The binder, a nanobody, covers a mostly helical surface of an HTH merR-type domain-containing protein from Methyloligella, where aliphatic side chains lie among charged ones. All structures and outcomes here are computed predictions of the interface, not laboratory measurements.

Target sequence: MLDERDLVSKVEQLTVTRLRVWVSEGWIRPADTDAKAYSEADLARAALIRDLVDDLGVNEEEVPVILNLIDQIHGLRSELRVLVEAINELSDDSRTQLKERISLRRSKRIG

Starting nanobody, numbered sequentially rather than by an antibody scheme: QVQLVETGGGSVQAGDSLTLSCAASERILITILVGWYRQVPGKEREPVAALNVVSGSANYADSVEGRFTISRDNAKNTMYLRMSSLKPEDTAVYYCAALFQGEDDFFGVYWGQGTQVTVSS

In silico complex, binder last:
């Protein structure tokens, strides 16, 4: 786990004050808010928010919309991983048939 | 590591058109924002055009409004900046940037190396 000083030192132009504002806004949700302990994912998120605001000039009203979209995409991909794991437990025949049906549906969408 | 690669830069005369292209070096899953930025030596990099891929809305700097068009080809995962009625003051290094999901499942802001556009009077 990382502390506030670790994040501030690793993210360009991040200060403790900015970080605490972002946490209070819910843009970053640390693993333990009371202990102010941060994960590697929290570090990546802080770096992303800094890049959006400072480098791309995204206005601060749009940041939570973008972060919500990212969170939804992560949730959907997590569900897909569960499905893929279940598919890999199927018999070889069932898995082959399913892969063929998926390929046909992809062709219809692209064509 | 995913890289964005700009092409289409070069030297032209005032009034000419150029189209810049920006493509990722690897497959991109999901793109949220794309944009073009430019930098004149000795000045800060400035936004030129941005496209919100989710809403489809495009924004332009006042200095290029009506002359430049940002677009994206979803099938090719390629972003374009069509520049028409070019002026000497458009001379700069042009950078593409995008917010997209890389191979490590993290979203990040990615930048190209830049391409020079030079407009002679």
């Amino acid at each position: 786990m990382l502390d506030e000083r670790d994040l501030v030192s690793k993210v360009e132009q991040l200060t403790v004050t900015r970080l605490r504002v972002w946490v209070s806004e819910g843009w970053i949700r640390p693993a333990d808010t009371d202990a102010k302990a941060y994960s590697e994912a929290d570090l990546a998120r802080a770096a992303l928010i800094r890049d959006l605001v400072d480098d791309l000039g995204v206005n601060e009203e749009e940041v939570p919309v973008i972060l919500n979209l990212i969170d939804q995409i992560h949730g959907l991909r997590s569900e897909l991983r569960v499905l893929v794991e279940a598919i890999n437990e199927l018999s070889d025949d069932s898995r082959t048939q399913l892969k063929e049906r998926i390929s046909l549906r992809r062709s219809k969408r692209i064509g | 590591q995913v890289q964005l690669v700009e092409t289409g830069g070069g030297s032209v005369q005032a009034g000419d058109s150029l189209t810049l292209s920006c493509a990722a070096s690897e497959r991109i899953l999901i793109t949220i924002l794309v944009g073009w930025y430019r930098q004149v030596p000795g000045k800060e990099r400035e936004p030129v055009a941005a496209l919100n891929v989710v809403s489809g809305s495009a924004n332009y700097a006042d200095s290029v409004e009506g002359r430049f068009t940002i677009s994206r080809d979803n099938a090719k995962n390629t972003m374009y900046l069509r520049m028409s009625s070019l002026k000497p003051e458009d001379t700069a290094v042009y950078y593409c940037a995008a917010l997209f999901q890389g191979e490590d499942d993290f979203f990040g802001v990615y930048w190209g190396q830049g391409t020079q556009v030079t407009v002679s009077s």

At the outset, the binder's CDR1 rests on target Ile70 and Ile73, and its CDR2 on target Leu69. CDR3 reaches target residues from Ala44 to Arg81, while framework residues Tyr37 and Trp111 meet target Leu56. Every swap is in the binder, and each round starts from the best design so far.

## Round 1: positions 99 and 107

With Leu99 to Tyr and Phe107 to Leu, the binder likely ranks below the starting design. In CDR3, Leu99 grazes target Leu48, Leu52 and Ile66, while Phe107 lies against target Ile70, Ile73 and His74. The variant cannot be placed reliably, so contacts offer no explanation. Neither swap is kept.

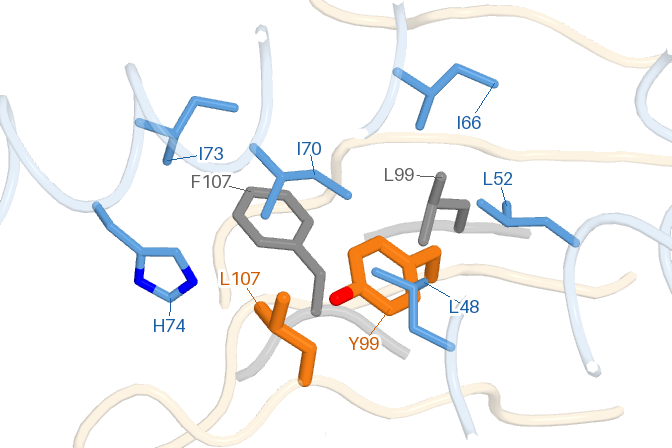
Leu99 to Tyr and Phe107 to Leu near target Leu52, Ile70 and Ile73, with old side chains gray, new ones orange and target residues blue. The close-ups each come from a single predicted structure, whose polar contacts are dashed; the text goes by what most predictions agree on, which may be fewer bonds.

## Round 2: positions 32 and 54

Next to the starting design, the variant with Ile32 to Leu and Val54 to Trp is predicted to bind far better. CDR1 position 32 holds target Ile70 either way. In CDR2, valine reaches only target Leu69, whereas tryptophan also covers Val65 and Ile66. Its broad ring plausibly buries more of this hydrophobic patch, although the swaps are not tested separately. Both carry forward.

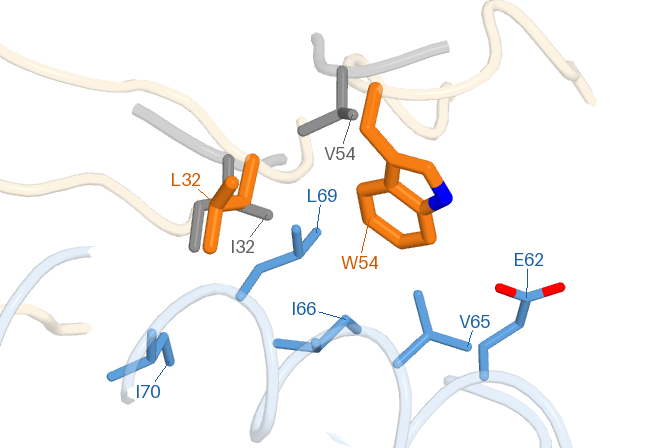
Ile32 to Leu and Val54 to Trp beside target Val65, Ile66, Leu69 and Ile70.

## Round 3: positions 105 and 109

Introducing Asp105 to Ser and Val109 to Ile into CDR3 lowers predicted affinity. Aspartate forms salt bridges with target Arg77 and Arg81; neutral serine offers just a hydrogen bond to Arg77. Isoleucine adds target Leu48 and Leu52 to valine's contacts with Asp51 and Leu56, but binder Trp111 loses target Asp55. The lost charge pairing may outweigh the extra packing. Both swaps are dropped.

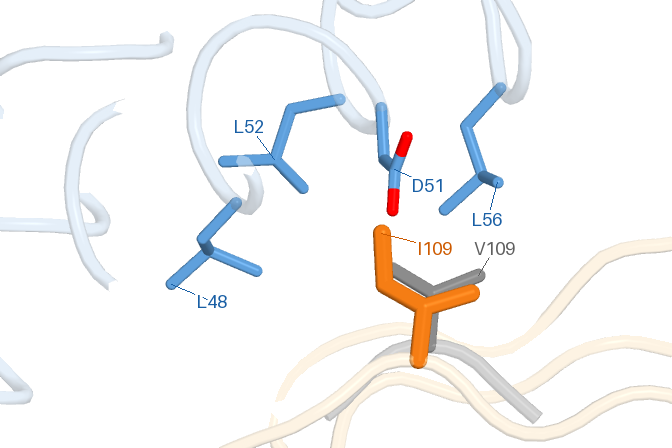
Val109 to Ile among target Leu48, Asp51, Leu52 and Leu56.

## Round 4: positions 54 and 107

With Trp54 to Phe and Phe107 to Leu, the binder likely ranks far below the best design so far. Both side chains shrink, one over target Val65, Ile66 and Leu69, the other over target Ile70, Ile73 and His74. Reduced coverage is a possible cause, but no dependable pose emerges to confirm it. The pair is discarded.

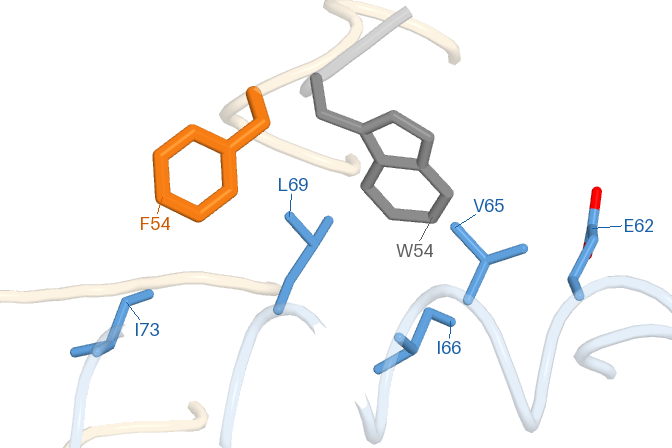
Trp54 to Phe near target Val65, Ile66 and Leu69.

## Round 5: positions 100 and 107

Next to the best design so far, the variant with Phe100 to Leu and Phe107 to Trp is predicted to bind better. CDR3 position 100 has no lasting target contact in either form. Trp107 retains target Ile70 and Ile73 but gives up His74, and binder Leu32 gains target Leu69. The larger ring may seat the loops more snugly on these aliphatic residues, though its contribution is not isolated. Both swaps are adopted.

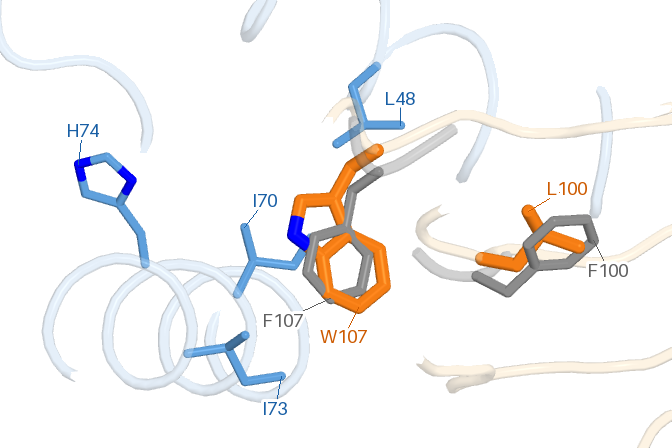
Phe100 to Leu and Phe107 to Trp, with target Ile70, Ile73 and His74.

## Round 6: positions 54 and 55

Introducing Trp54 to Val and Ser55 to Asp into CDR2 lowers the expected affinity. Where tryptophan spans target Val65, Ile66 and Leu69, valine only brushes Leu69. Binder Leu32 also loses target Leu69, and binder Asn52 its hydrogen bond to target Glu62. Position 55 stays out of steady contact, so lost packing at 54 seems the likelier cause. Neither swap is retained.

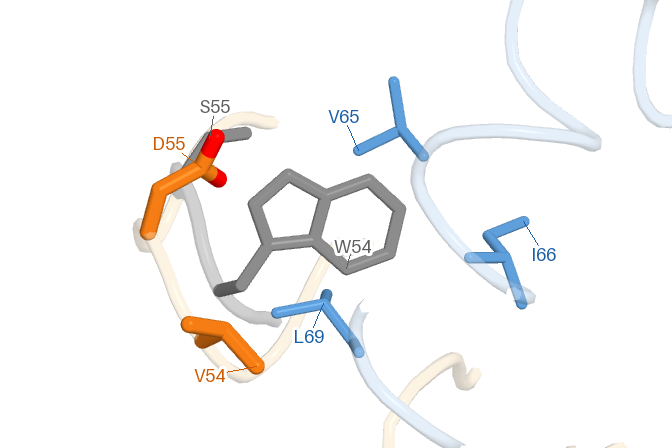
Trp54 to Val and Ser55 to Asp, with target Val65, Ile66 and Leu69.

## Round 7: positions 29 and 99

With Leu29 to Trp and Leu99 to Glu, the binder likely ranks far below the best design so far. Leu29 in CDR1 skims target Arg77, and Leu99 rests on target Leu52. Burying a carboxylate among aliphatic residues would be costly, but this remains conjecture because the variant has no reliable placement. Both leucines stay.

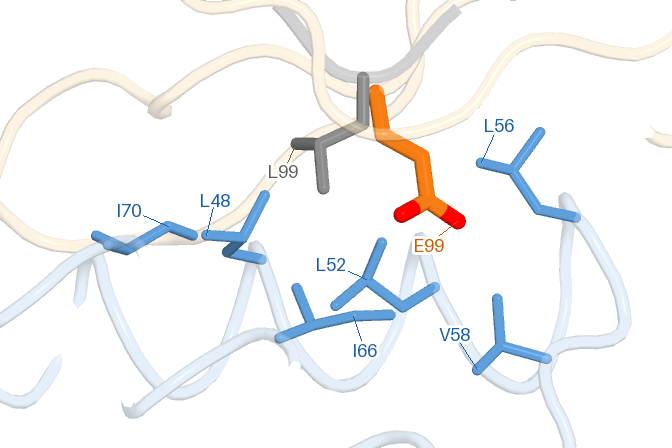
Leu99 to Glu, laid onto the earlier design's pose, near target Leu48, Leu52 and Ile66.

## Round 8: positions 54 and 108

Next to the best design so far, the variant with Trp54 to Val and Gly108 to Met is predicted to bind far worse. Valine keeps target Leu69 but abandons Val65 and Ile66. Gly108 in CDR3 lightly touches target Leu48, while methionine finds no steady partner. Binder Gln101 gains a hydrogen bond to target Arg77, but binder Asn52 and Leu99 lose target Glu62 and Leu52, respectively. Replacing the flexible glycine may compound the loss of the ring. The pair is set aside.

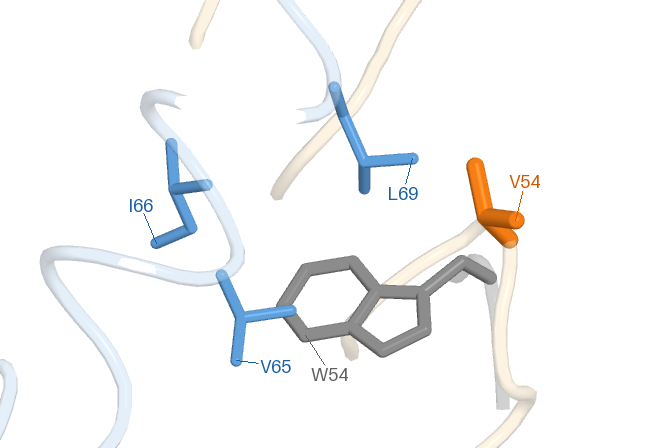
Trp54 to Val beside target Val65, Ile66 and Leu69.

## Round 9: positions 28 and 107

Introducing Ile28 to Val and Trp107 to Phe leaves predicted affinity about the same. CDR1 position 28 makes no consistent contact either way. Phenylalanine keeps target Ile70 and Ile73 and recovers His74, while binder Leu32 loses target Leu69. Either aromatic ring therefore appears workable, which cautions against crediting round 5 to tryptophan alone. The best design so far is unchanged.

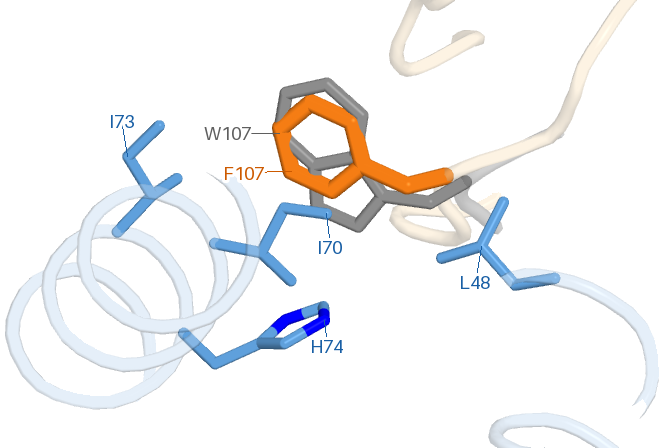
Trp107 to Phe against target Ile70, Ile73 and His74.

## Round 10: positions 29 and 52

With Leu29 to Phe and Asn52 to Phe, the binder likely ranks alongside the best design so far. Phe29 presses against target Arg77, which leucine only skims, and binder Gln101 gains packing and a hydrogen bond there too. In CDR2, Phe52 trades asparagine's hydrogen bond to target Glu62 for packing on the same residue. Gains and losses may cancel, and neither swap carries forward.

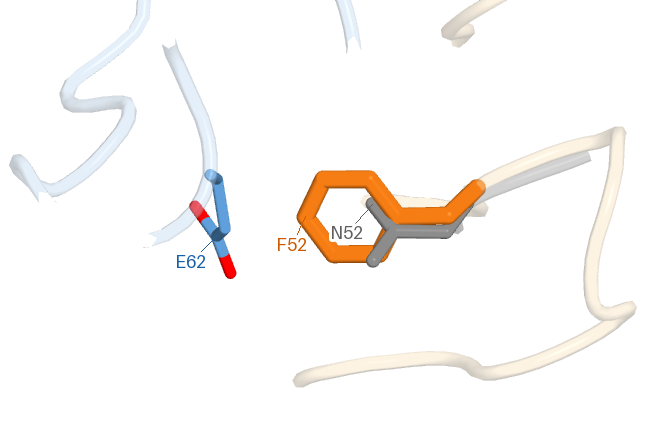
Asn52 to Phe beside target Glu62.

## Round 11: positions 97 and 105

Next to the best design so far, the variant with Ala97 to Phe and Asp105 to Ser is predicted to bind far worse. Ala97, at the base of CDR3, just reaches target Leu56 and may leave little room for a ring. Serine again removes the charge that pairs with target Arg77 and Arg81. Without a trustworthy pose, neither explanation can be checked. Both swaps are dropped.

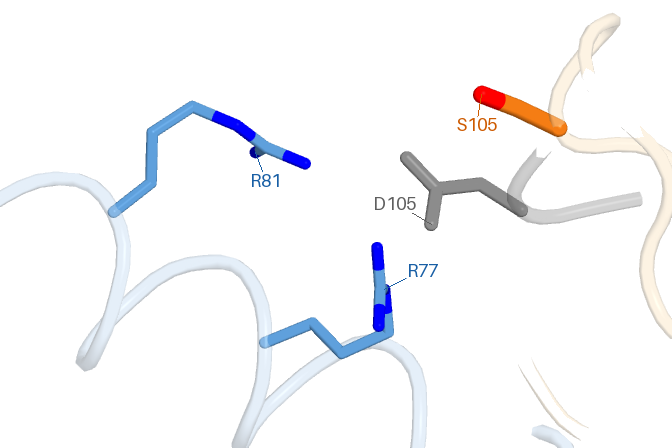
Asp105 to Ser near target Arg77 and Arg81.

## Round 12: positions 33 and 99

Introducing Leu33 to Val and Leu99 to Phe lowers the computed affinity. In CDR1, Leu33 grazes target Leu56, Val58 and Ile66, whereas valine settles on Leu56 alone. Phe99 extends leucine's contact with target Leu52 to Leu48, Ile66 and Ile70. The packing looks richer, so the contacts do not explain the decline. Neither swap is kept.

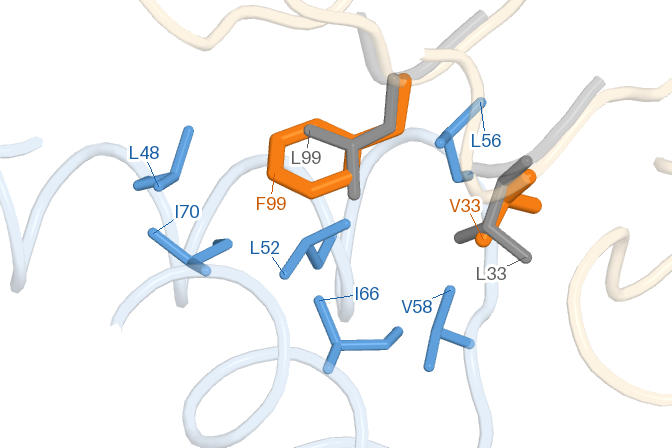
Leu33 to Val and Leu99 to Phe among target Leu48, Leu52, Leu56, Ile66 and Ile70.

## Round 13: positions 54 and 107

With Trp54 to Val and Trp107 to Ser, the binder likely ranks far below the best design so far. Val54 leaves the hydrophobic patch for target Glu61 and Glu62, and binder Asn52 now packs against that Glu62. Small, polar Ser107 loses target Ile73 and scarcely reaches Ile70, while binder Leu32 loses target Leu69. Removing both rings seems to let the binder slip. Both tryptophans stay.

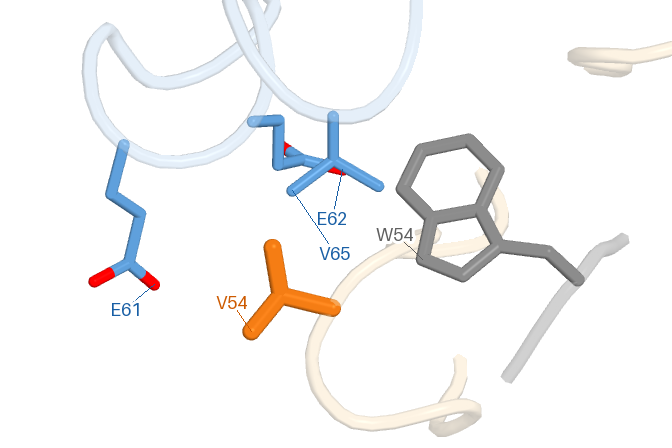
Trp54 to Val, with the old binder laid onto the new pose, near target Glu61, Glu62 and Val65.

## Round 14: positions 33 and 52

Next to the best design so far, the variant with Leu33 to Pro and Asn52 to Ile is predicted to bind far worse. Proline could distort the backbone near target Leu56, Val58 and Ile66, and isoleucine cannot reproduce asparagine's hydrogen bond to target Glu62. No convincing pose is found, so the cause stays uncertain. The pair is discarded.

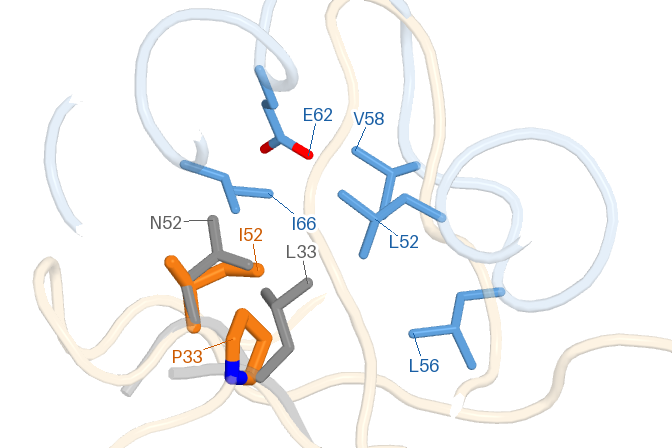
Leu33 to Pro and Asn52 to Ile, laid onto the earlier design's pose, near target Leu56, Val58, Glu62 and Ile66.

## Round 15: positions 32 and 107

Introducing Leu32 to Ile and Trp107 to Phe lowers predicted affinity. Leucine contacts target Leu69, whereas isoleucine contacts Ile70. Phenylalanine again adds target His74 to Ile70 and Ile73. Because Phe107 appears tolerated in round 9, suspicion falls on position 32, where isoleucine's branch near the backbone may fit less well. Neither swap is adopted.

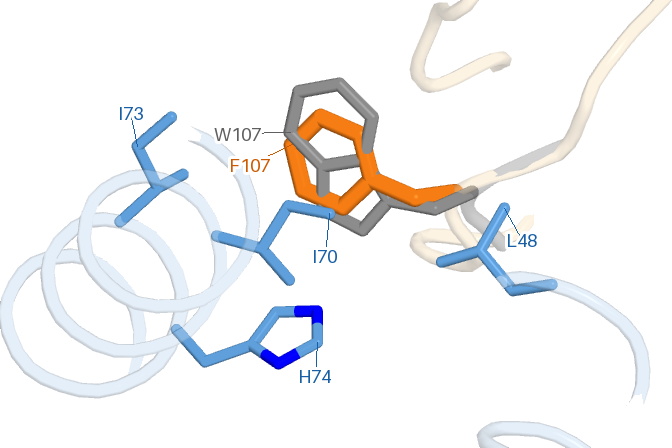
Trp107 to Phe near target Ile70, Ile73 and His74.

## Round 16: positions 30 and 33

With Ile30 to Phe and Leu33 to Ile, both in CDR1, the binder likely ranks above the best design so far. Phe30 keeps isoleucine's contact with target Ile73 but presents a broader face. Ile33 replaces leucine's glancing contacts with target Leu56, Val58 and Ile66 by firm packing on Ile66. Either change could improve the hydrophobic fit, and both are kept.

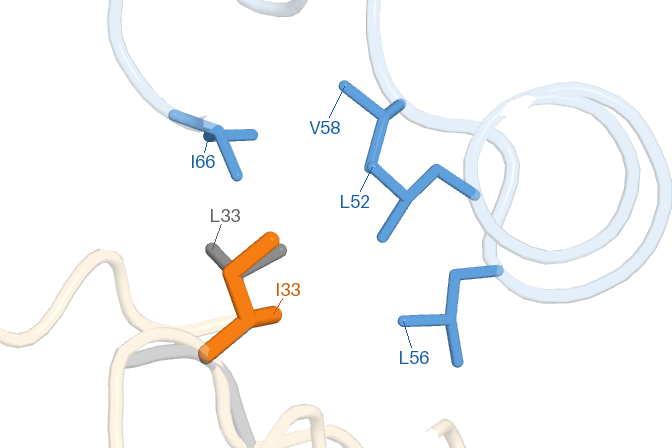
Leu33 to Ile among target Leu56, Val58 and Ile66.

## The resulting design

The round 16 design is the best overall, with a confidently modelled interface and far better predicted binding than the start. It carries Ile30 to Phe, Ile32 to Leu, Leu33 to Ile, Val54 to Trp, Phe100 to Leu and Phe107 to Trp.

Final sequence: QVQLVETGGGSVQAGDSLTLSCAASERILFTLIVGWYRQVPGKEREPVAALNVWSGSANYADSVEGRFTISRDNAKNTMYLRMSSLKPEDTAVYYCAALLQGEDDFWGVYWGQGTQVTVSS

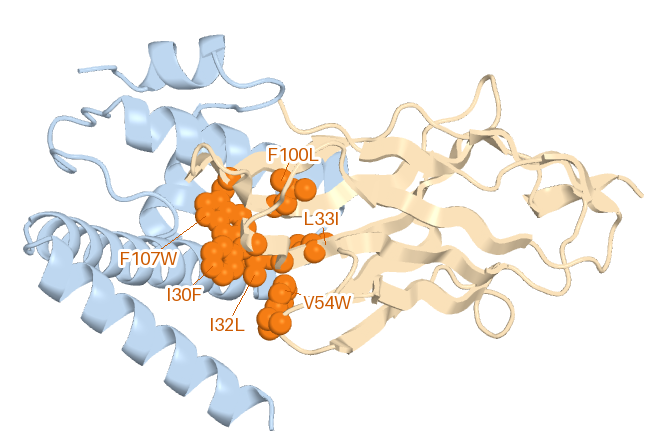
The whole final complex, with the target pale blue, the binder pale orange and side chains that differ from the start as orange spheres.

## What the target wants

The predictions favor broad hydrophobic coverage of the target helix from Val65 to Ile73. On the binder, this means tryptophan at 54 over target Val65, Ile66 and Leu69, and tryptophan or phenylalanine at 107 over target Ile70 and Ile73. Binder Phe30, Leu32 and Ile33 fill in around them.

Beside this helix, the favored design sets Leu99 against target Leu52, and Val109 and the unvaried Tyr37 and Trp111 around target Leu56, whose backbone also hydrogen bonds to Tyr37. At the polar edges, the predictions favor an acidic side chain, Asp105, facing target Arg77 and Arg81. Binder Asn52 hydrogen bonds to target Glu62, though phenylalanine appears tolerated there.

The predictions argue against smaller side chains at binder position 54, nonaromatic ones at 107, loss of charge at 105, and bulky or charged replacements at 99. Proline at 33 and added bulk at 97 or 108 are also suspect. Since all swaps come in pairs, these preferences are inferences, firmest where a pattern recurs.